# Reshaping a minibinder against a Hymenobacter DUF5071 protein

The target, a DUF5071 domain-containing protein from Hymenobacter: MRTLTHLLESIEHSFTAEQERKALQLFDALSEAQIEELTSTQYVKSWQAGLVMRHLPVSRLVPYAAPLLVHLQDLNWPAAPYVADVLVAMGAPIVPALRRVFATDPNDGIWIINLIYNVIQRWEAPLARLLEAELIGYVRYAAPEGESIAALEALQRLLPTEEHRQLYDFLREAYEHNAALLGELREAFDCE

The starting binder, 64 residues long: MRRESFDIYPPNGRDEPALRIPRSLYREVLFLVFRYFRRNSLPRRSPSFFFLLQLRLYFAIRRR

Modelled complex:
């Protein structure tokens, strides 16, 4: 019997592109239970799991969008770069899961920043616009870790210049007693 | 619920034991790397972004 962990360990750093491609074909037959395991947070530290997830058809991974979003809580996790690519490729089907994260976990600003920069900002404007309301909500939250600044950056290509400027002015005023956040806000937009 | 510390891997390290870095320092370095990519018009999706992040975090810890 071959466990998912055992299968993953068969992929080696030294593989040529051809060896890698052949090894990845062995994962085409994973069961749905094995896909659920593969996409779980058990494997955030497995670059092989990331590589396999990027190889598989995105349609097989869509049901597991929620645990995949958790993979971006720490961008140093070996699977994170691969999962970021997967989430970008999925597109609109992951929007409900993204909305849930934005609505139910506002205390994790770094996770929100990572999702904005590594997923939403990598989408074309029509797709990114599906999150416009949530991004505006984060700007108006005036959050303390920089997620509001990341949200404002993501809105720049989505909103008319006047509306964007009004949100910028709101944050500048909200941060008036926080020199570090004001500095970061100005640096993000190069406004004087 | 939110993470108060983050994993750090050495440059070119495999699955070596991770060092931990405090949330505030991780956040500071994360924004420096984003700023670098924005100012140089570099795509944020590439392995070079994640590699640079790990490298900068590793040296931030090593300066201590």
């Amino acid at each position: 019997m071959r466990t998912l962990t055992h299968l993953l360990e068969s992929i080696e750093h030294s593989f040529t592109a051809e060896q890698e491609r052949k090894a990845l074909q062995l994962f085409d037959a994973l069961s749905e239970a094995q896909i659920e395991e593969l996409t779980s947070t058990q494997y955030v530290k497995s670059w092989q799991a990331g590589l396999v997830m990027r190889h598989l058809p995105v349609s097989r991974l869509v049901p597991y969008a929620a645990p995949l979003l958790v993979h971006l809580q720490d961008l140093n996790w070996p699977a994170a770069p691969y999962v970021a690519d997967v989430l970008v490729a999925m597109g609109a089907p992951i929007v409900p899961a993204l909305r849930r994260v934005f609505a139910t976990d506002p205390n994790d600003g770094i996770w929100i920043i990572n999702l904005i920069y590594n997923v939403i900002q990598r989408w074309e404007a029509p797709l990114a616009r599906l999150l416009e309301a949530e991004l505006i909500g984060y700007v108006r939250y005036a959050a303390p870790e920089g997620e509001s600044i990341a949200a404002l950056e993501a809105l720049q290509r989505l909103l008319p210049t006047e509306e964007h400027r009004q949100l910028y002015d709101f944050l500048r005023e909200a941060y008036e007693h926080n020199a570090a956040l004001l500095g970061e806000l100005r640096e993000a937009f190069d406004c004087e | 619920m939110r993470r108060e510390s983050f994993d750090i891997y050495p440059p070119n390290g495999r699955d070596e034991p991770a060092l931990r870095i405090p949330r505030s320092l991780y956040r500071e370095v994360l924004f420096l790397v984003f700023r670098y990519f924005r100012r140089n018009s570099l795509p944020r999706r590439s392995p070079s972004f994640f590699f640079l992040l790990q490298l900068r975090l590793y040296f931030a810890i090593r300066r201590r």

## The site

The target offers an acidic stretch (D108, E145, E153, E184 and E187) beside a hydrophobic patch (I110, I113 and Y117), and the binder's first helix lies along both. A nearby target loop, D74 to P78, meets the binder's first strand and second helix.

Each round makes one or more swaps in the binder, starting from the best design so far, and is compared with that design. Every structure here, and every gain, loss or tie, is a computed estimate rather than a measurement.

## The first strand and the region around the second helix

Round 1 tries I8->H on the first strand, where the isoleucine only grazes the target's N76. The variant ranks about level with the start and is set aside. Histidine grazes N76 too, so this marginal contact seems indifferent to which of the two residues makes it.

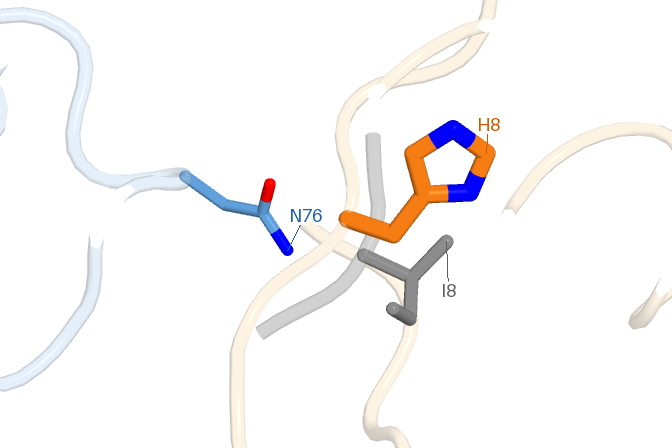
I8->H beside the target's N76, with the old side chain in gray, the new one in orange and target residues in blue. Each close-up shows one of several predicted models, with close polar atoms joined by dashes; the text counts only contacts that most of the models share.

Round 2 makes S48->W in the second helix, replacing a serine that has no lasting contact with the target. The design ranks higher and becomes the best so far. Tryptophan makes no lasting contact either, but other pairings change. The binder's R3 gains a salt bridge to the target's D74, its Y26 moves a hydrogen bond from the target's L75 backbone to N76, and its D7 loses the target's K45. Any benefit is probably indirect, perhaps through how the binder sits.

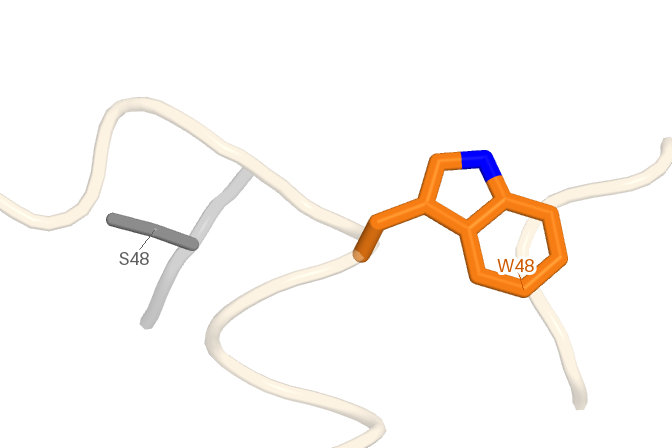
S48->W, with the old binder laid onto the new pose and no target residue near enough to draw.

In round 3, R44->S removes a loop arginine that hydrogen bonds to the target's N118. This ranks lower. Serine merely brushes the target's Y117 and R122, and the pairings that the binder's R3 and Y26 just gained disappear. The short side chain probably cannot reach N118, which may loosen the wider arrangement.

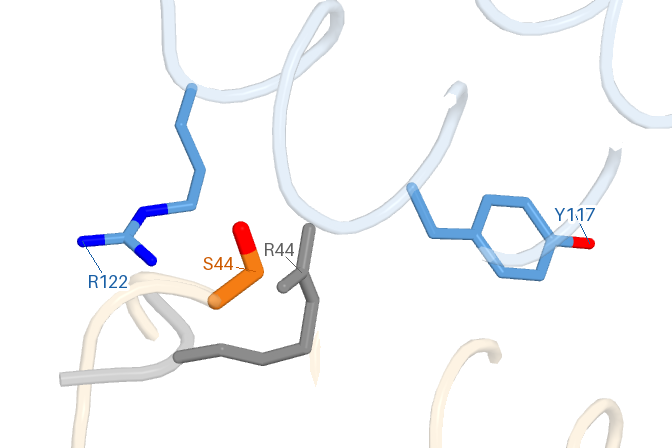
R44->S near the target's Y117 and R122, with the old binder laid onto the new pose.

## The first helix and the loops beside the interface

Round 4 brings R23->K. This first-helix arginine forms salt bridges with the target's D108 and E145 while resting against I110. Although the charge is preserved, the variant ranks far lower. Lysine keeps both bridges, but the binder shifts, and its Y26 and Q54 lose their hydrogen bonds to the target's N76. Arginine's broad, flat guanidinium group may fix a geometry that lysine's single amine cannot.

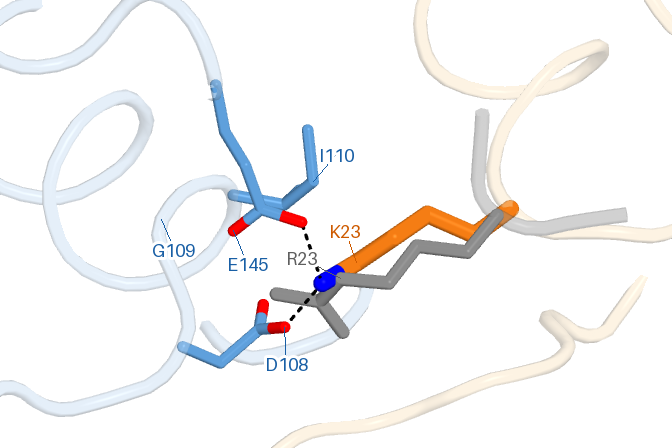
R23->K among the target's D108, G109, I110 and E145.

Round 5 combines F6->K, N12->S and F34->E. The binder's F6 lies against the target's D74 and I110, N12 skims the target's H13, and F34 covers its L75, I113, Y117 and N118. The ranking drops steeply, and the binder can no longer be placed reliably. Putting charges where two aromatic rings met largely hydrophobic surface is a plausible cause, though the swaps cannot be judged separately.

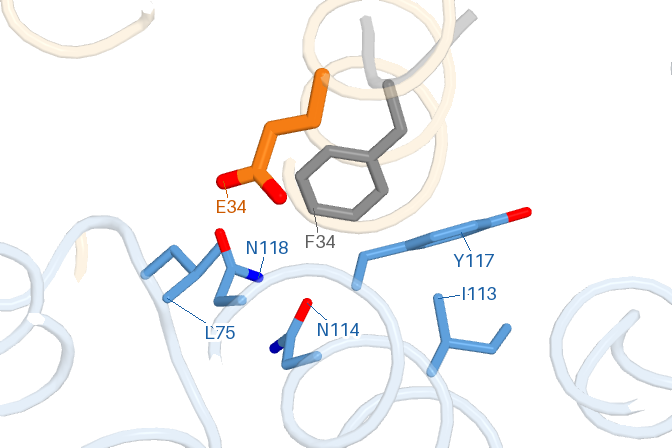
F34->E by the target's L75, I113, N114, Y117 and N118, with the variant laid onto the earlier design's pose.

Round 6 changes that same phenylalanine alone, with F34->L. The result ranks higher, and the leucine is carried forward. It touches only the target's Y117, while the binder's R38 gains a hydrogen bond to Y117 and a contact with A188. A smaller hydrophobic residue may leave room for that arginine, one helical turn away, to settle. A side chain can evidently touch less and still serve the model better.

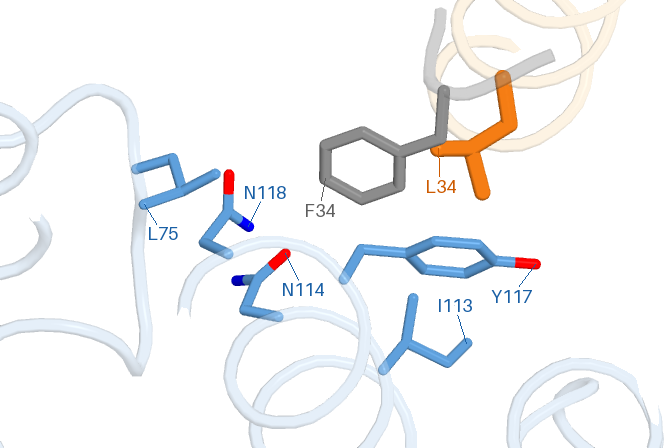
F34->L facing the target's L75, I113, N114, Y117 and N118.

Round 7 tests R23->E, reversing the charge that pairs with the target's D108 and E145. It ranks far lower, with no dependable binding arrangement predicted. Glutamate would face acidic side chains, so repulsion is likely, on top of losing the arginine shape that already seemed to matter.

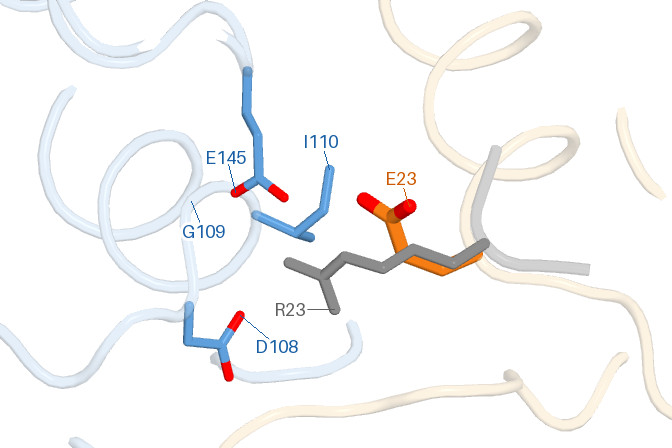
R23->E beside the target's D108, G109, I110 and E145.

Round 8 joins R2->N, Y9->W and R23->Y. Both arginines bridge to the target's E145 and contact D108, while Y9 hydrogen bonds to the target's K45 and leans on P78. Here too the variant ranks far lower, and its placement is uncertain. Stripping positive charge from this acidic corner could explain it, in line with the other swaps at position 23, but the tryptophan's share is unknown.

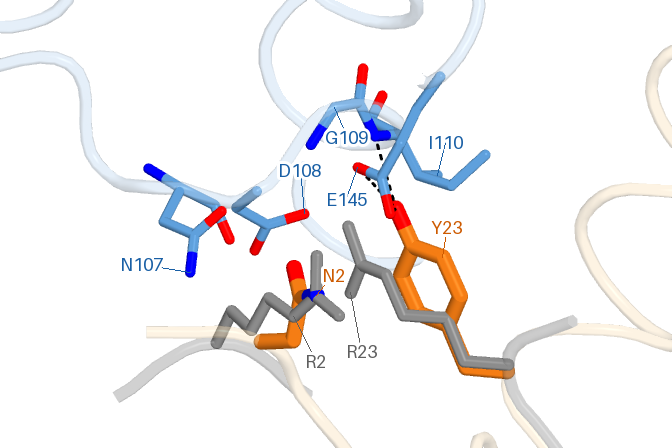
R23->Y and R2->N around the target's N107, D108, I110 and E145.

Round 9 makes R2->K, G13->W and L34->F. The binder's R2 meets the target's D108 and E145, G13 sits at the fringe near the target's H13 and W47, and L34 rests on Y117. The combination ranks much lower. The binder shifts: lysine keeps the E145 bridge but loses D108, tryptophan finds no stable partner, and phenylalanine touches Y117 and E153. Undoing round 6 probably contributes, though the other swaps may as well.

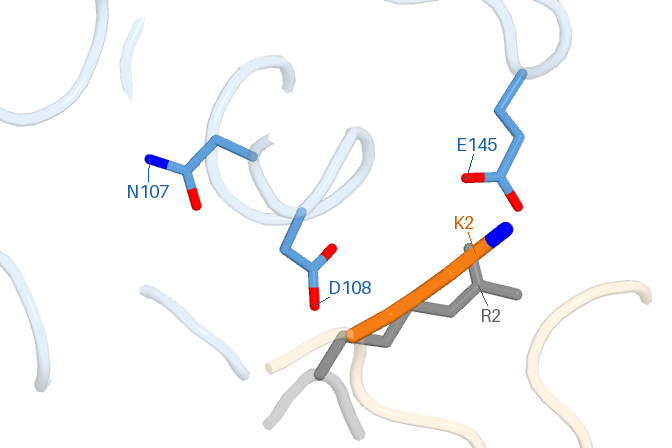
R2->K near the target's N107, D108 and E145.

In round 10, R39->I replaces an arginine of the first helix that forms a salt bridge with the target's E187. This single swap ranks far lower. Isoleucine stays clear of the target, and the binder's distant R3 and Y26 lose their links to the target's D74 and N76. A positive partner for E187 may help hold the whole helix in position.

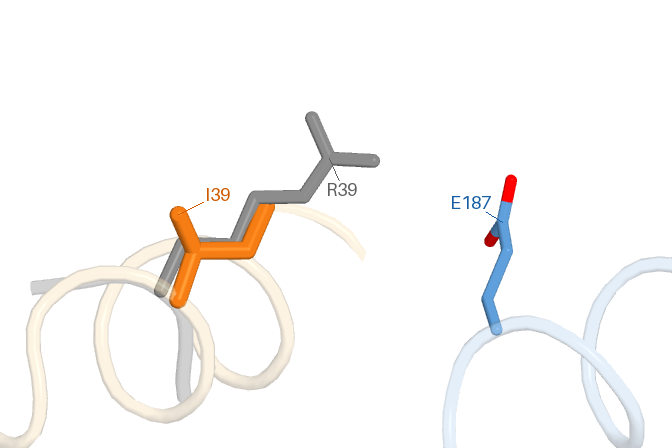
R39->I next to the target's E187.

Round 11 groups P11->S, Y26->S and R38->F. The proline hardly reaches the target's H13, whereas Y26 hydrogen bonds to its N76 and touches I110, and R38 engages its Y117, E153 and A188. The design ranks far lower and yields no trustworthy pose. Serine lacks tyrosine's reach, and phenylalanine can form neither a salt bridge nor arginine's hydrogen bonds, so either loss might be responsible.

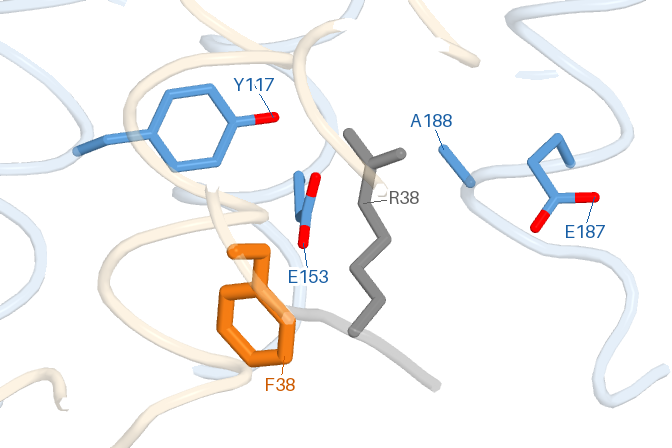
R38->F among the target's Y117, E153, E187 and A188, with the variant laid onto the earlier design's pose.

Round 12 introduces F31->R, P43->R and F59->Y. The binder's F31 lies against the target's E184, and the other two have no persistent target contact. This design ranks higher, so all three swaps stay. R31 keeps the E184 contact and forms a salt bridge with E187, which the binder's R39 gives up, while R43 and Y59 remain off the interface. Arginine suits these acidic neighbors and is the likeliest contributor, but it is not tested alone.

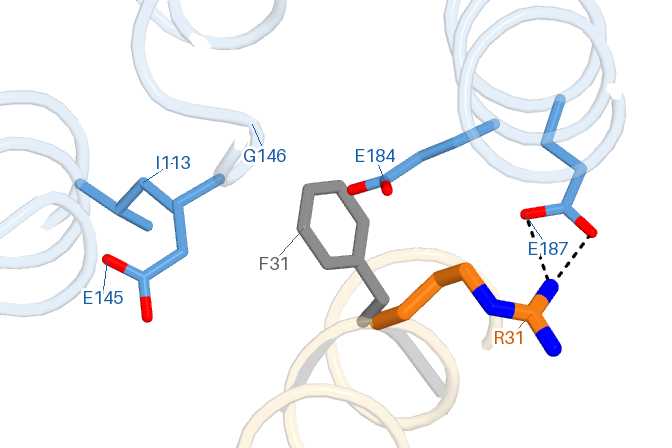
F31->R among the target's I113, E145, G146, E184 and E187.

## Around the target's N76 loop and R122

Round 13 applies I8->L, Y9->E and R45->F. The binder's I8 now rests on the target's N76, Y9 lies against the target's K45 and P78, and the binder's R45 has no regular partner. The variant ranks far lower. Leucine keeps N76, phenylalanine stays unengaged, and glutamate even adds a salt bridge to K45. However, the binder's R3, Y26 and L30 lose their links to the target's D74, N76 and I110, respectively. The new bridge apparently cannot offset this rearrangement, whose cause is not isolated.

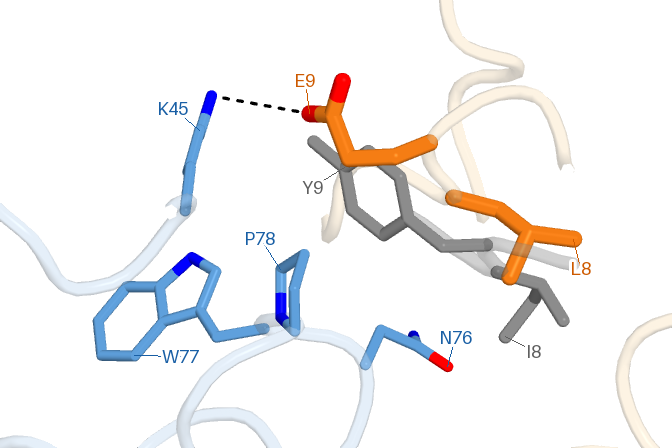
Y9->E and I8->L beside the target's K45, N76, W77 and P78.

Round 14 uses F50->A to trim a second-helix ring that sits against the target's L75. It ranks lower. Alanine falls short of the target, and the binder's I8 slips off N76, although its Y9 picks up contacts along that loop. The ring probably provides useful hydrophobic cover for L75.

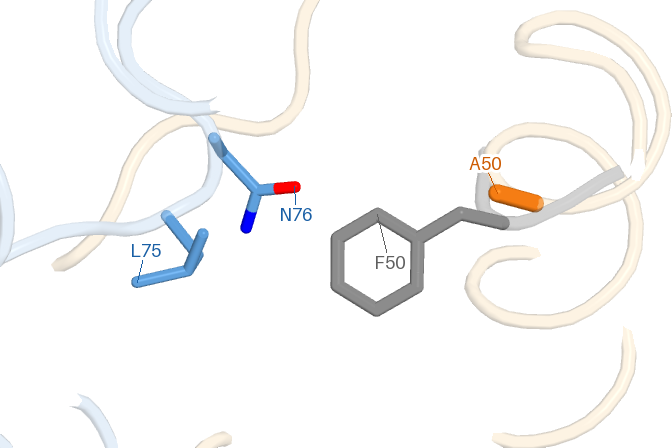
F50->A near the target's L75 and N76.

Round 15 combines R45->F, F50->A and Q54->L. Besides the unpartnered arginine and the ring on the target's L75, this replaces a glutamine that hydrogen bonds to the target's N76. The ranking is far lower. None of the new side chains holds a target contact. The drop looks larger than with F50->A alone, which suggests an added cost from losing the glutamine's bond, though R45->F is also present.

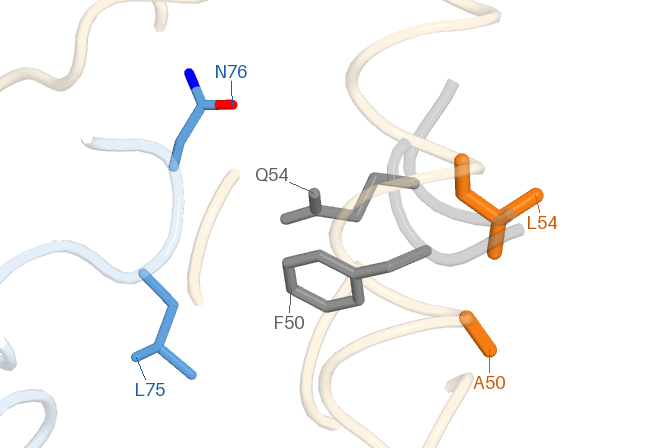
F50->A and Q54->L by the target's L75 and N76.

Round 16 takes R45->F by itself, at the loop position where arginine has no regular partner. The ranking is essentially unchanged, and the swap is not kept. Phenylalanine just brushes the target's N118. This tolerance suggests that the drops in rounds 13 and 15 come mainly from the accompanying swaps.

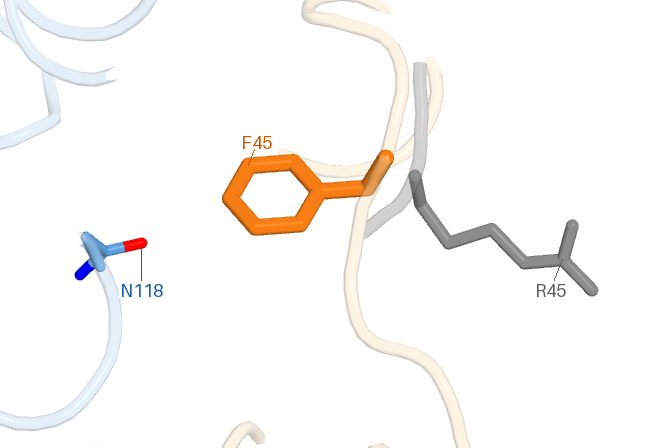
R45->F near the target's N118.

Round 17 tries F37->L, R44->S and R45->F. Of the old residues, only R44 consistently touches the target, lying against the similarly charged R122. The variant ranks about the same and is not adopted. None of the replacements engages the target. R44->S was costly in round 3, but the arginine then had a hydrogen bond to N118. Its removal may matter less now that it faces a like charge, although the companion swaps could mask an effect.

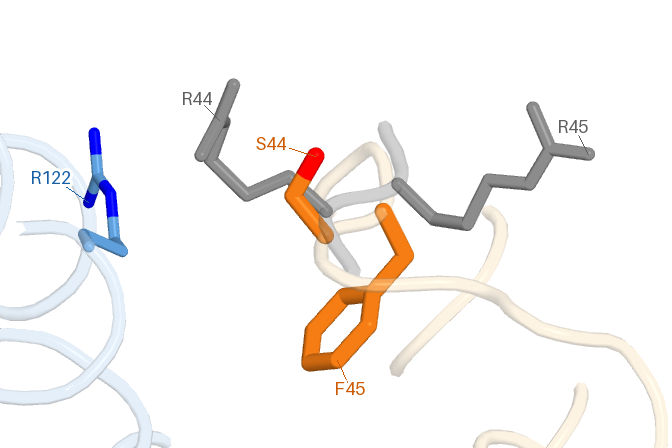
R44->S and R45->F near the target's R122.

## The resulting interface

The best design overall comes from round 12 and ranks far higher than the start, with a confidently predicted interface. It carries F31->R, F34->L, P43->R, S48->W and F59->Y.

Its sequence: MRRESFDIYPPNGRDEPALRIPRSLYREVLRLVLRYFRRNSLRRRSPWFFFLLQLRLYYAIRRR

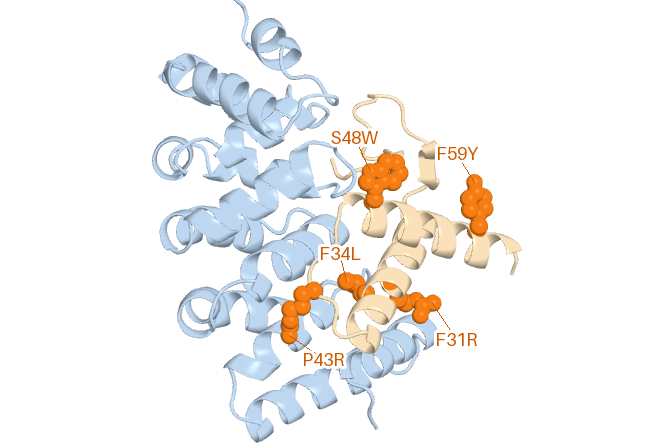
The whole final complex, with the target in pale blue, the binder in pale orange and the side chains that differ from the start as orange spheres.

The predictions favor a binder that lines the target's acidic stretch with arginines. The clearest case is binder position 23, facing D108 and E145, where even lysine ranks far lower. The binder's R2 and R27 also pair with this stretch, R31 and R35 meet E187, and R38 meets E153. R39 is worth keeping too, since replacing it was costly while it held E187.

Between the charges, the models favor hydrophobic side chains that fit: F6 and L30 against the target's I110, leucine rather than phenylalanine at position 34 against Y117, and a large residue such as F50 against L75. The binder's Y26 and Q54 supply hydrogen bonds to the target's N76, R3 pairs with D74, and Y9 covers K45 and P78, though these roles are not tested singly. Tryptophan at position 48 is favored without a direct contact, while positions 8 and 45 tolerate the single swaps tried.

For stronger predicted binding, avoid acidic residues facing the target's acidic stretch, be wary of charges on its hydrophobic patch, and preserve the contacts with L75 and N76. Judge each swap by the whole modelled interface, because keeping or adding a salt bridge can go along with losing hold elsewhere.